Mutating a nanobody against a Marinobacter Rho-binding antiterminator

A lone histidine, set among hydrophobic side chains on beta strands, marked the site where this nanobody was modelled on the Rho-binding antiterminator from Marinobacter. All structures and binding effects here were computed, and would need experiments to confirm them.

Target sequence: MSASNPSPATMSWTLQQRLQEYARAMKLAEIIYQDPNGQVCVVHGVIRDVLSRAGRDFVVLGKGQVVSADHIIMIDGERLTKE

Starting nanobody: EVQLLESGGGEVQPGGSLRLSCAASGFTLSKSYMSWYRQAPGKQREWVSVITPSGSTVYAESVKGRFTISRDNAKNTLYLQMSSLRAEDTAVYYCAKINPSEDGAMTYWGQGTLVTVKP

A model of the two together, with the target as the first chain:
Amino acid sequence: MSASNPSPATMSWTLQQRLQEYARAMKLAEIIYQDPNGQVCVVHGVIRDVLSRAGRDFVVLGKGQVVSADHIIMIDGERLTKE
Amino acid sequence: EVQLLESGGGEVQPGGSLRLSCAASGFTLSKSYMSWYRQAPGKQREWVSVITPSGSTVYAESVKGRFTISRDNAKNTLYLQMSSLRAEDTAVYYCAKINPSEDGAMTYWGQGTLVTVKP
Repeated sequence: MSASNPSPATMSWTLQQRLQEYARAMKLAEIIYQDPNGQVCVVHGVIRDVLSRAGRDFVVLGKGQVVSADHIIMIDGERLTKE
Repeated sequence: EVQLLESGGGEVQPGGSLRLSCAASGFTLSKSYMSWYRQAPGKQREWVSVITPSGSTVYAESVKGRFTISRDNAKNTLYLQMSSLRAEDTAVYYCAKINPSEDGAMTYWGQGTLVTVKP
């Protein structure tokens, strides 16, 4: 189980479980996210880990990139927000 | 070589509509990650929308429900249909091609087209 509960600024419990399944399976994914400067980036790679720090969730990609979950636009064609 | 040519900008009243076009050459647009950005005077360029090769679309919160990204594969052309325009939408709009990579360094940009929403 995750070591932390979601805060209002973090992803849902169900979504966190899905991402952890990606990490456990080492599944190759299409990941679209914004870097800190707002530029859209596309990575075809694995999700290595899902971390929670200071009430925020992060996704670690296969080459070590750390992306805040709230900056992820889409994984495998599915949006990470309800919109 | 990759070329992106935006057009369709102009002046419009608040609440008006415009359609921007981006003619692409040197690659197959429908197999690419394509996006629109905009840059208002004195501000950093901001992401507006993205369309994936599979056709999935996502929008920045500030334009969601008002702008629609689309493409015409036969014309190798990307579109941004803008409606319910507001003064804060005034900006130079850029078409961009995004190469998948670990850092996104291979983004190709068009020259931009100016949209002015006049009071």

Numbering runs sequentially along each chain, with no antibody scheme. In the starting model, the nanobody's CDR1 faced that histidine, H44, while CDR2 lay near target M74 and CDR3 ran alongside target V42. Framework residues Y37 and W47 met target V40. Each variant was built on the working design, the best one so far, and every mutation was in the nanobody.

1. Y33W and T107L replaced a tyrosine that hydrogen-bonded to target E30 and H44 and lay against I32 and V42, and a threonine that hydrogen-bonded to target Q39. Predicted affinity was far lower, and the pair was dropped. The model found no reliable placement for the nanobody. Lost polar contacts may have mattered, but neither mutation could be singled out.

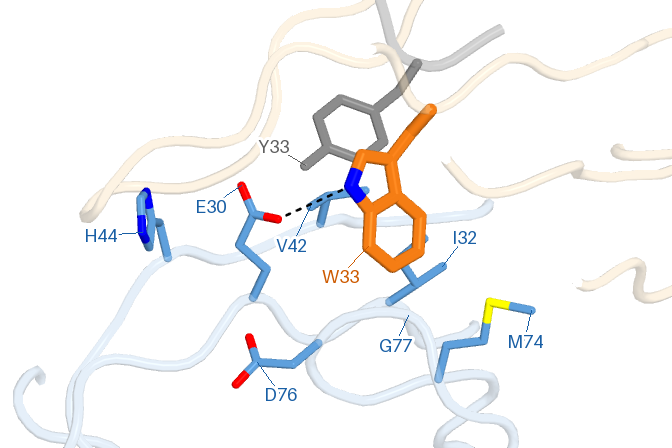
Y33W near target E30, I32, V42 and H44, with the old side chain gray, the new one orange and target residues blue. Only one of the repeated predictions is pictured each time, with dashes for its possible hydrogen bonds; the discussion ignores those that don't recur across predictions.

2. E102D shortened a CDR3 acid that rested against target K63. It was predicted to be neutral and was not kept. D102 retained that contact, formed a salt bridge with K63 and hydrogen-bonded through its backbone to target Q65. Such surface bonds may barely repay the cost of displacing water.

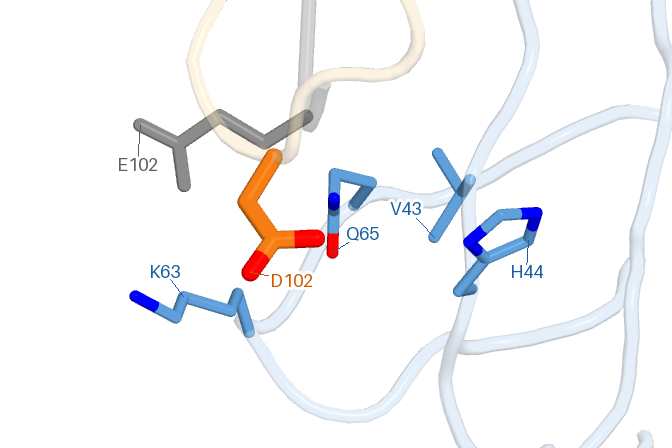
E102D beside target K63 and Q65.

3. E102T removed the charge from the same neighbour of target K63. Predicted affinity hardly moved, so E102 stayed. The threonine still touched K63 and made a backbone hydrogen bond to Q65, while nanobody T52 settled against target M74. A negative charge at 102 appeared dispensable.

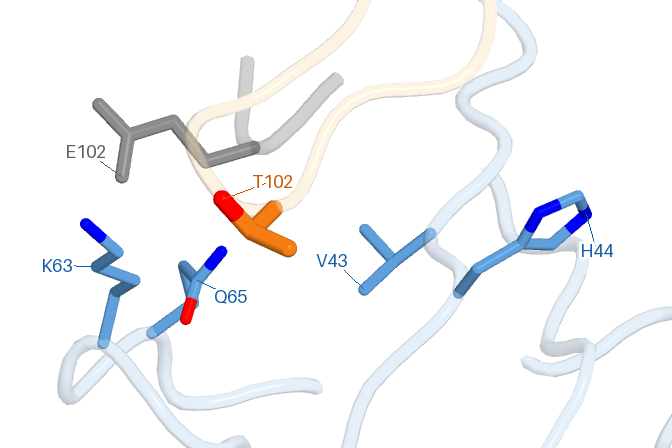
E102T with target V43, H44, K63 and Q65.

4. Y33L and T57R changed the tyrosine bonded to target E30 and H44, and a CDR2 threonine whose backbone bonded to target R79. By the model, this variant was much less likely to bind, and it was discarded. No dependable complex emerged. Leucine lacks the tyrosine's hydroxyl and arginine might repel R79, so either could have contributed.

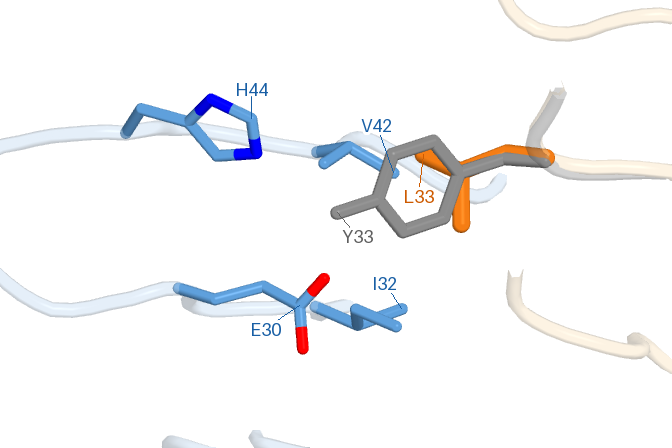
Y33L overlaid on the earlier design's pose, near target E30, I32, V42 and H44.

5. P100F and D103W put aromatics into CDR3, where P100 lay against target V42 and H44 and D103 had no lasting contact. The pair was expected to hurt badly and was left behind. Its binding geometry was uncertain. The rings may have crowded the target strand, or losing proline may have loosened the loop.

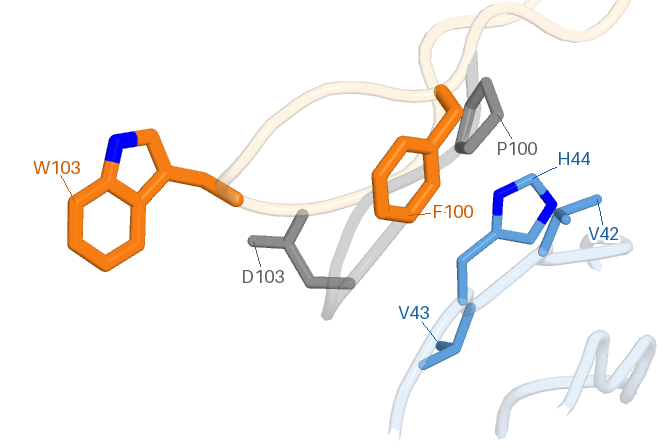
P100F and D103W near target V42, V43 and H44.

6. T52Y and T107Y enlarged two threonines, the first grazing target I32 and M74, the second hydrogen-bonded to target Q39. This was predicted to be strongly deleterious, and both threonines stayed. The model could not settle on a complex. Excess bulk at either position was a plausible cause.

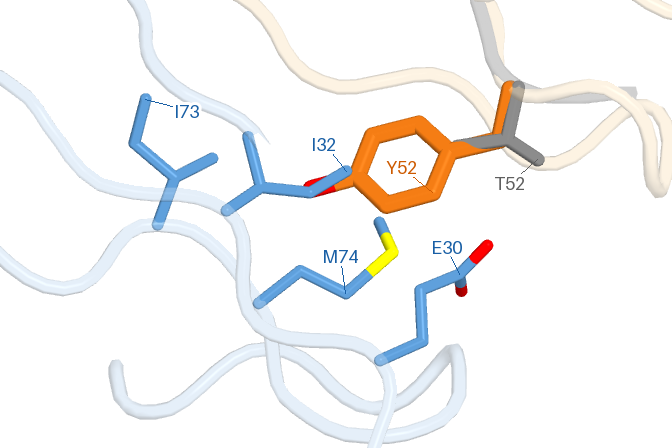
T52Y superimposed on the earlier design's pose, with target E30, I32, I73 and M74.

7. G104R added a long, positive side chain where glycine had only brushed target C41. The predicted effect was neutral, and the mutation was not adopted. R104 found no consistent partner, suggesting that it pointed into solvent.

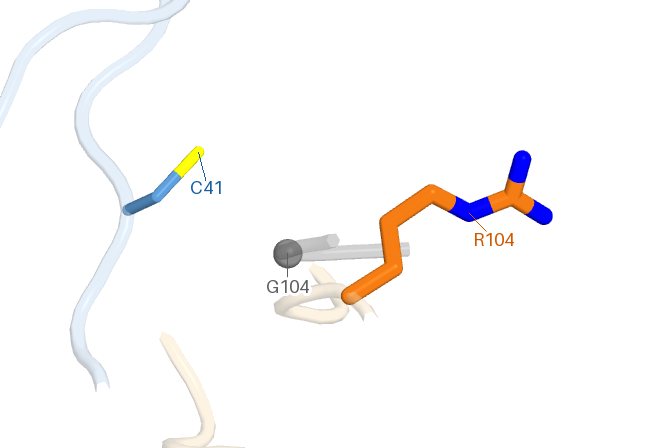
G104R near target C41.

8. Y33P, on its own, removed the ring that contacted target E30, I32, V42 and H44. Predicted affinity fell sharply, so Y33 remained. No trustworthy pose was found. Proline might also have distorted CDR1, but together with variants 1 and 4, this suggested that the patch suited tyrosine's combination of ring and hydroxyl.

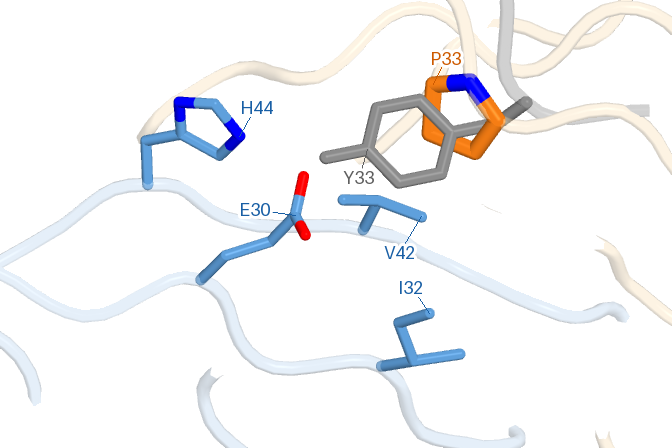
Y33P facing target E30, I32, V42 and H44.

9. T52K and S101L altered the threonine skimming target I32 and M74, and a serine paired backbone to backbone with target V42. The model rated the variant less likely to bind, and it was set aside. Its placement was unresolved. A charge near hydrophobic residues or a disturbed backbone pairing could have been responsible.

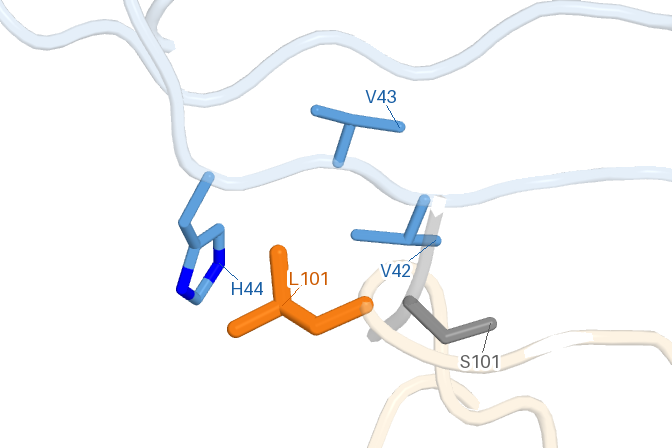
S101L laid over the earlier design's pose, beside target V42, V43 and H44.

10. T57E placed an acid where the backbone hydrogen-bonded to target R79. It was expected neither to help nor to hurt, and T57 stayed. The backbone bond persisted but no salt bridge formed, which probably explained why the charge added little.

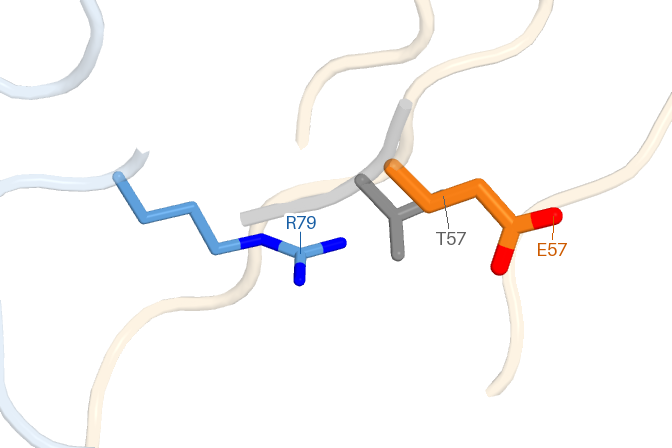
T57E next to target R79.

11. Y59E and A105P changed a CDR2 and a CDR3 residue, neither in regular contact with the target. Together they were predicted to be beneficial, and both entered the working design. E59 just reached target R79, and P105 had no stable contact. Nanobody T52 and S56 gained packing against target M74 and G77, respectively, and S101 added a hydrogen bond to the target V42 backbone, although some packing on target Q39, V42 and K63 was lost. Attraction to R79 or a stiffer CDR3 might have helped, but the two were never separated.

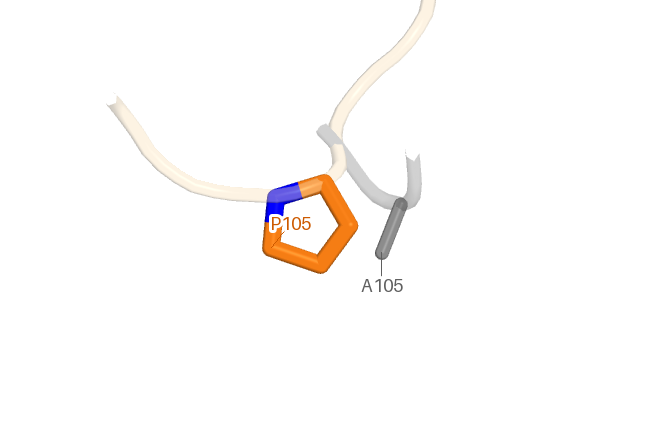
A105P, with no target residue close enough to draw.

12. T52Q and S56L replaced residues that both leaned on target M74, with S56 also against G77. Predicted affinity was about level with the new working design, and neither was kept. Q52 shifted to target I32, while L56 touched only G77. Nanobody E102 traded its bonds to target H44 for contacts with K63 and Q65. Gains and losses seemed to cancel.

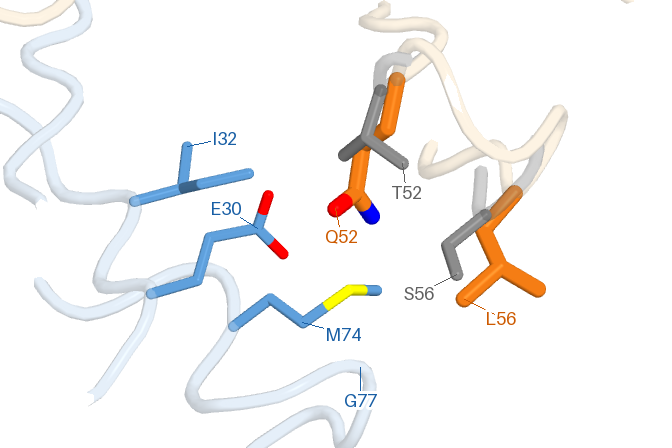
T52Q and S56L among target E30, I32, M74 and G77.

13. M106I swapped a CDR3 methionine that had no persistent target contact. Predicted affinity was higher, and the mutation was carried forward. I106 did not engage the target either, but nanobody I98 regained target V42, and E102 moved from target H44 to K63 and Q65. Since that E102 shift also occurred in variant 12, it was an unlikely explanation by itself. The branched side chain may have steadied the loop.

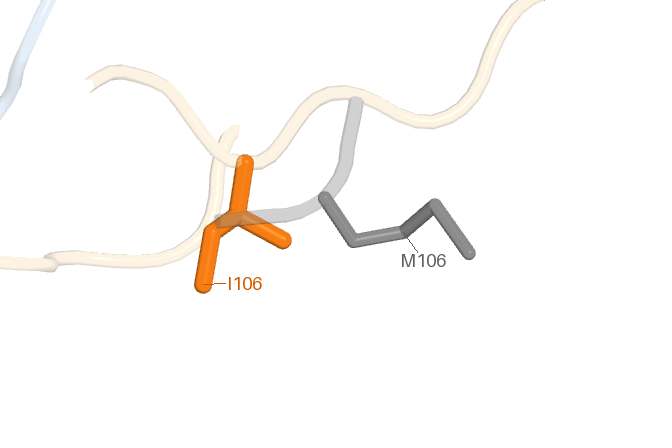
M106I, with no target residue within drawing distance.

14. T52H and T57M changed one threonine resting on target M74 and another that by now only grazed it. The model judged the pair neutral, and the working design stood. H52 hydrogen-bonded to target E30 and contacted M74 and G77, and the M57 backbone bonded to target R79. However, nanobody Y33 lost its packing on target H44, and I98 lost target V42, perhaps offsetting those gains.

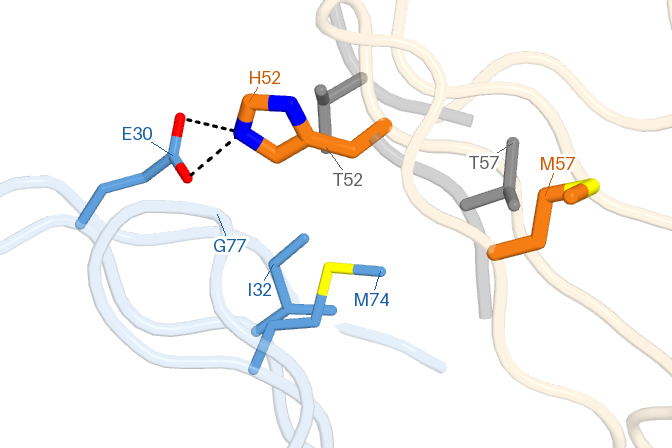
T52H and T57M with target E30, I32, M74 and G77.

15. T52S took a methyl group off the threonine lying against target M74. This was predicted to be severely deleterious and was rejected. S52 still touched M74 and even hydrogen-bonded to the target G77 backbone. Yet nanobody Y33 lost both its hydrogen bond and its packing with target H44, and S56 left M74. A small CDR2 adjustment may have pulled the tyrosine out of position.

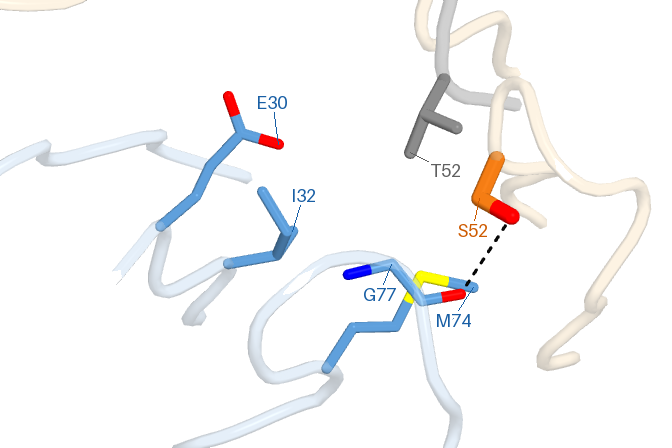
T52S near target E30, I32, M74 and G77.

16. V58A trimmed a CDR2 valine that contacted target I73, M74 and R79. By the model, the variant was more likely to bind, and it became the working design. A58 kept M74 and R79 but lost I73, and nanobody S56 lost M74. These losses did not explain the improvement, though a smaller side chain might have relieved crowding.

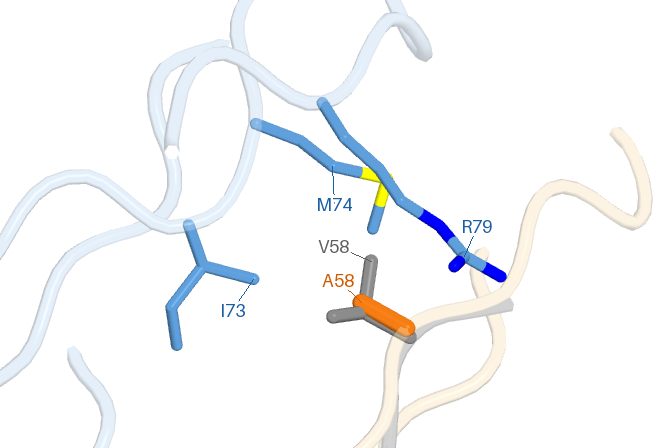
V58A beside target I73, M74 and R79.

17. D103P replaced an aspartate that by this stage formed a salt bridge with target K63. It was expected to hurt, and D103 was retained. P103 had no lasting contact, and its neighbours let go too: P100 of target H44, S101 of the V42 backbone, and E102 of K63. Proline probably bent the loop unfavourably as well as removing the charge.

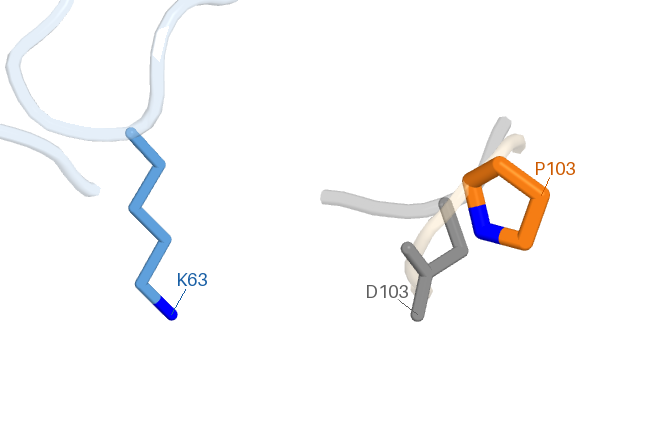
D103P near target K63.

18. E102I put a hydrophobic side chain where glutamate lay against target V43 and K63. Predicted affinity was lower, so the mutation was dropped. I102 kept K63 but lost V43. Since aspartate and threonine had been tolerated, albeit in the starting design, polarity may have mattered more here than charge.

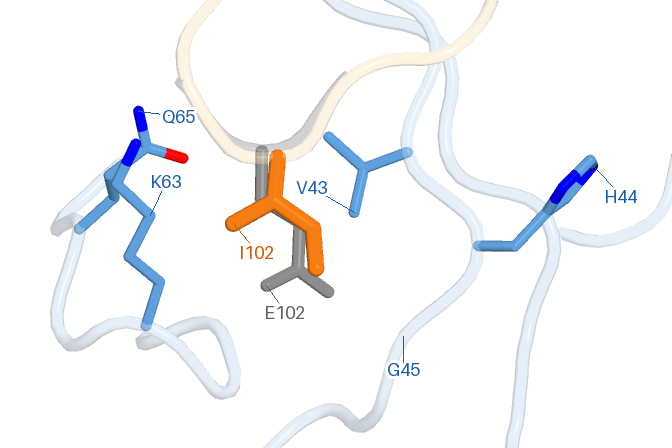
E102I with target V43, H44, K63 and Q65.

The best design overall was variant 16, carrying V58A, Y59E, A105P and M106I. Its predicted affinity was far higher than the starting nanobody's, and its interface was modelled with confidence. In that model, E59 formed a salt bridge with target R79, and P105 rested against target Q39 and C41.

Final sequence: EVQLLESGGGEVQPGGSLRLSCAASGFTLSKSYMSWYRQAPGKQREWVSVITPSGSTAEAESVKGRFTISRDNAKNTLYLQMSSLRAEDTAVYYCAKINPSEDGPITYWGQGTLVTVKP

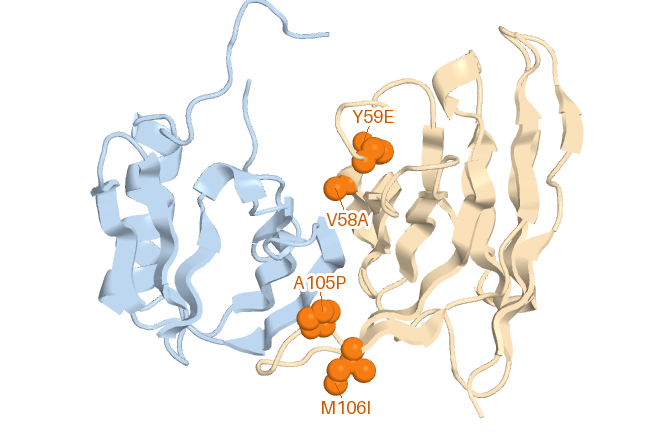
The whole final complex, with the target pale blue, the nanobody pale orange and side chains that differ from the start as orange spheres.

For this target, the predictions favoured a tyrosine at binder position 33, covering target I32 and V42 while hydrogen-bonding to E30 and H44. Binder Y37, W47 and I98 supplied hydrophobic packing around target V40, though they were never varied. In CDR3, the preferred arrangement had proline at 100, the backbone of 101 paired with target V42, a polar residue at 102 and aspartate at 103 near target K63. Isoleucine at 106 seemed to help indirectly. In CDR2, the model preferred alanine at 58 and was content with threonine at 52 against target M74. Glutamate at 59, near target R79, was favoured jointly with proline at 105.

The predictions argued against replacing Y33, shrinking 52 to serine, or putting isoleucine at 102 or proline at 103. Large aromatics in CDR3 and tyrosine or lysine at 52 also looked unfavourable, though only as parts of double mutants. An extra hydrogen bond or salt bridge was no guarantee of higher predicted affinity, especially when binder Y33 lost its hold on target H44.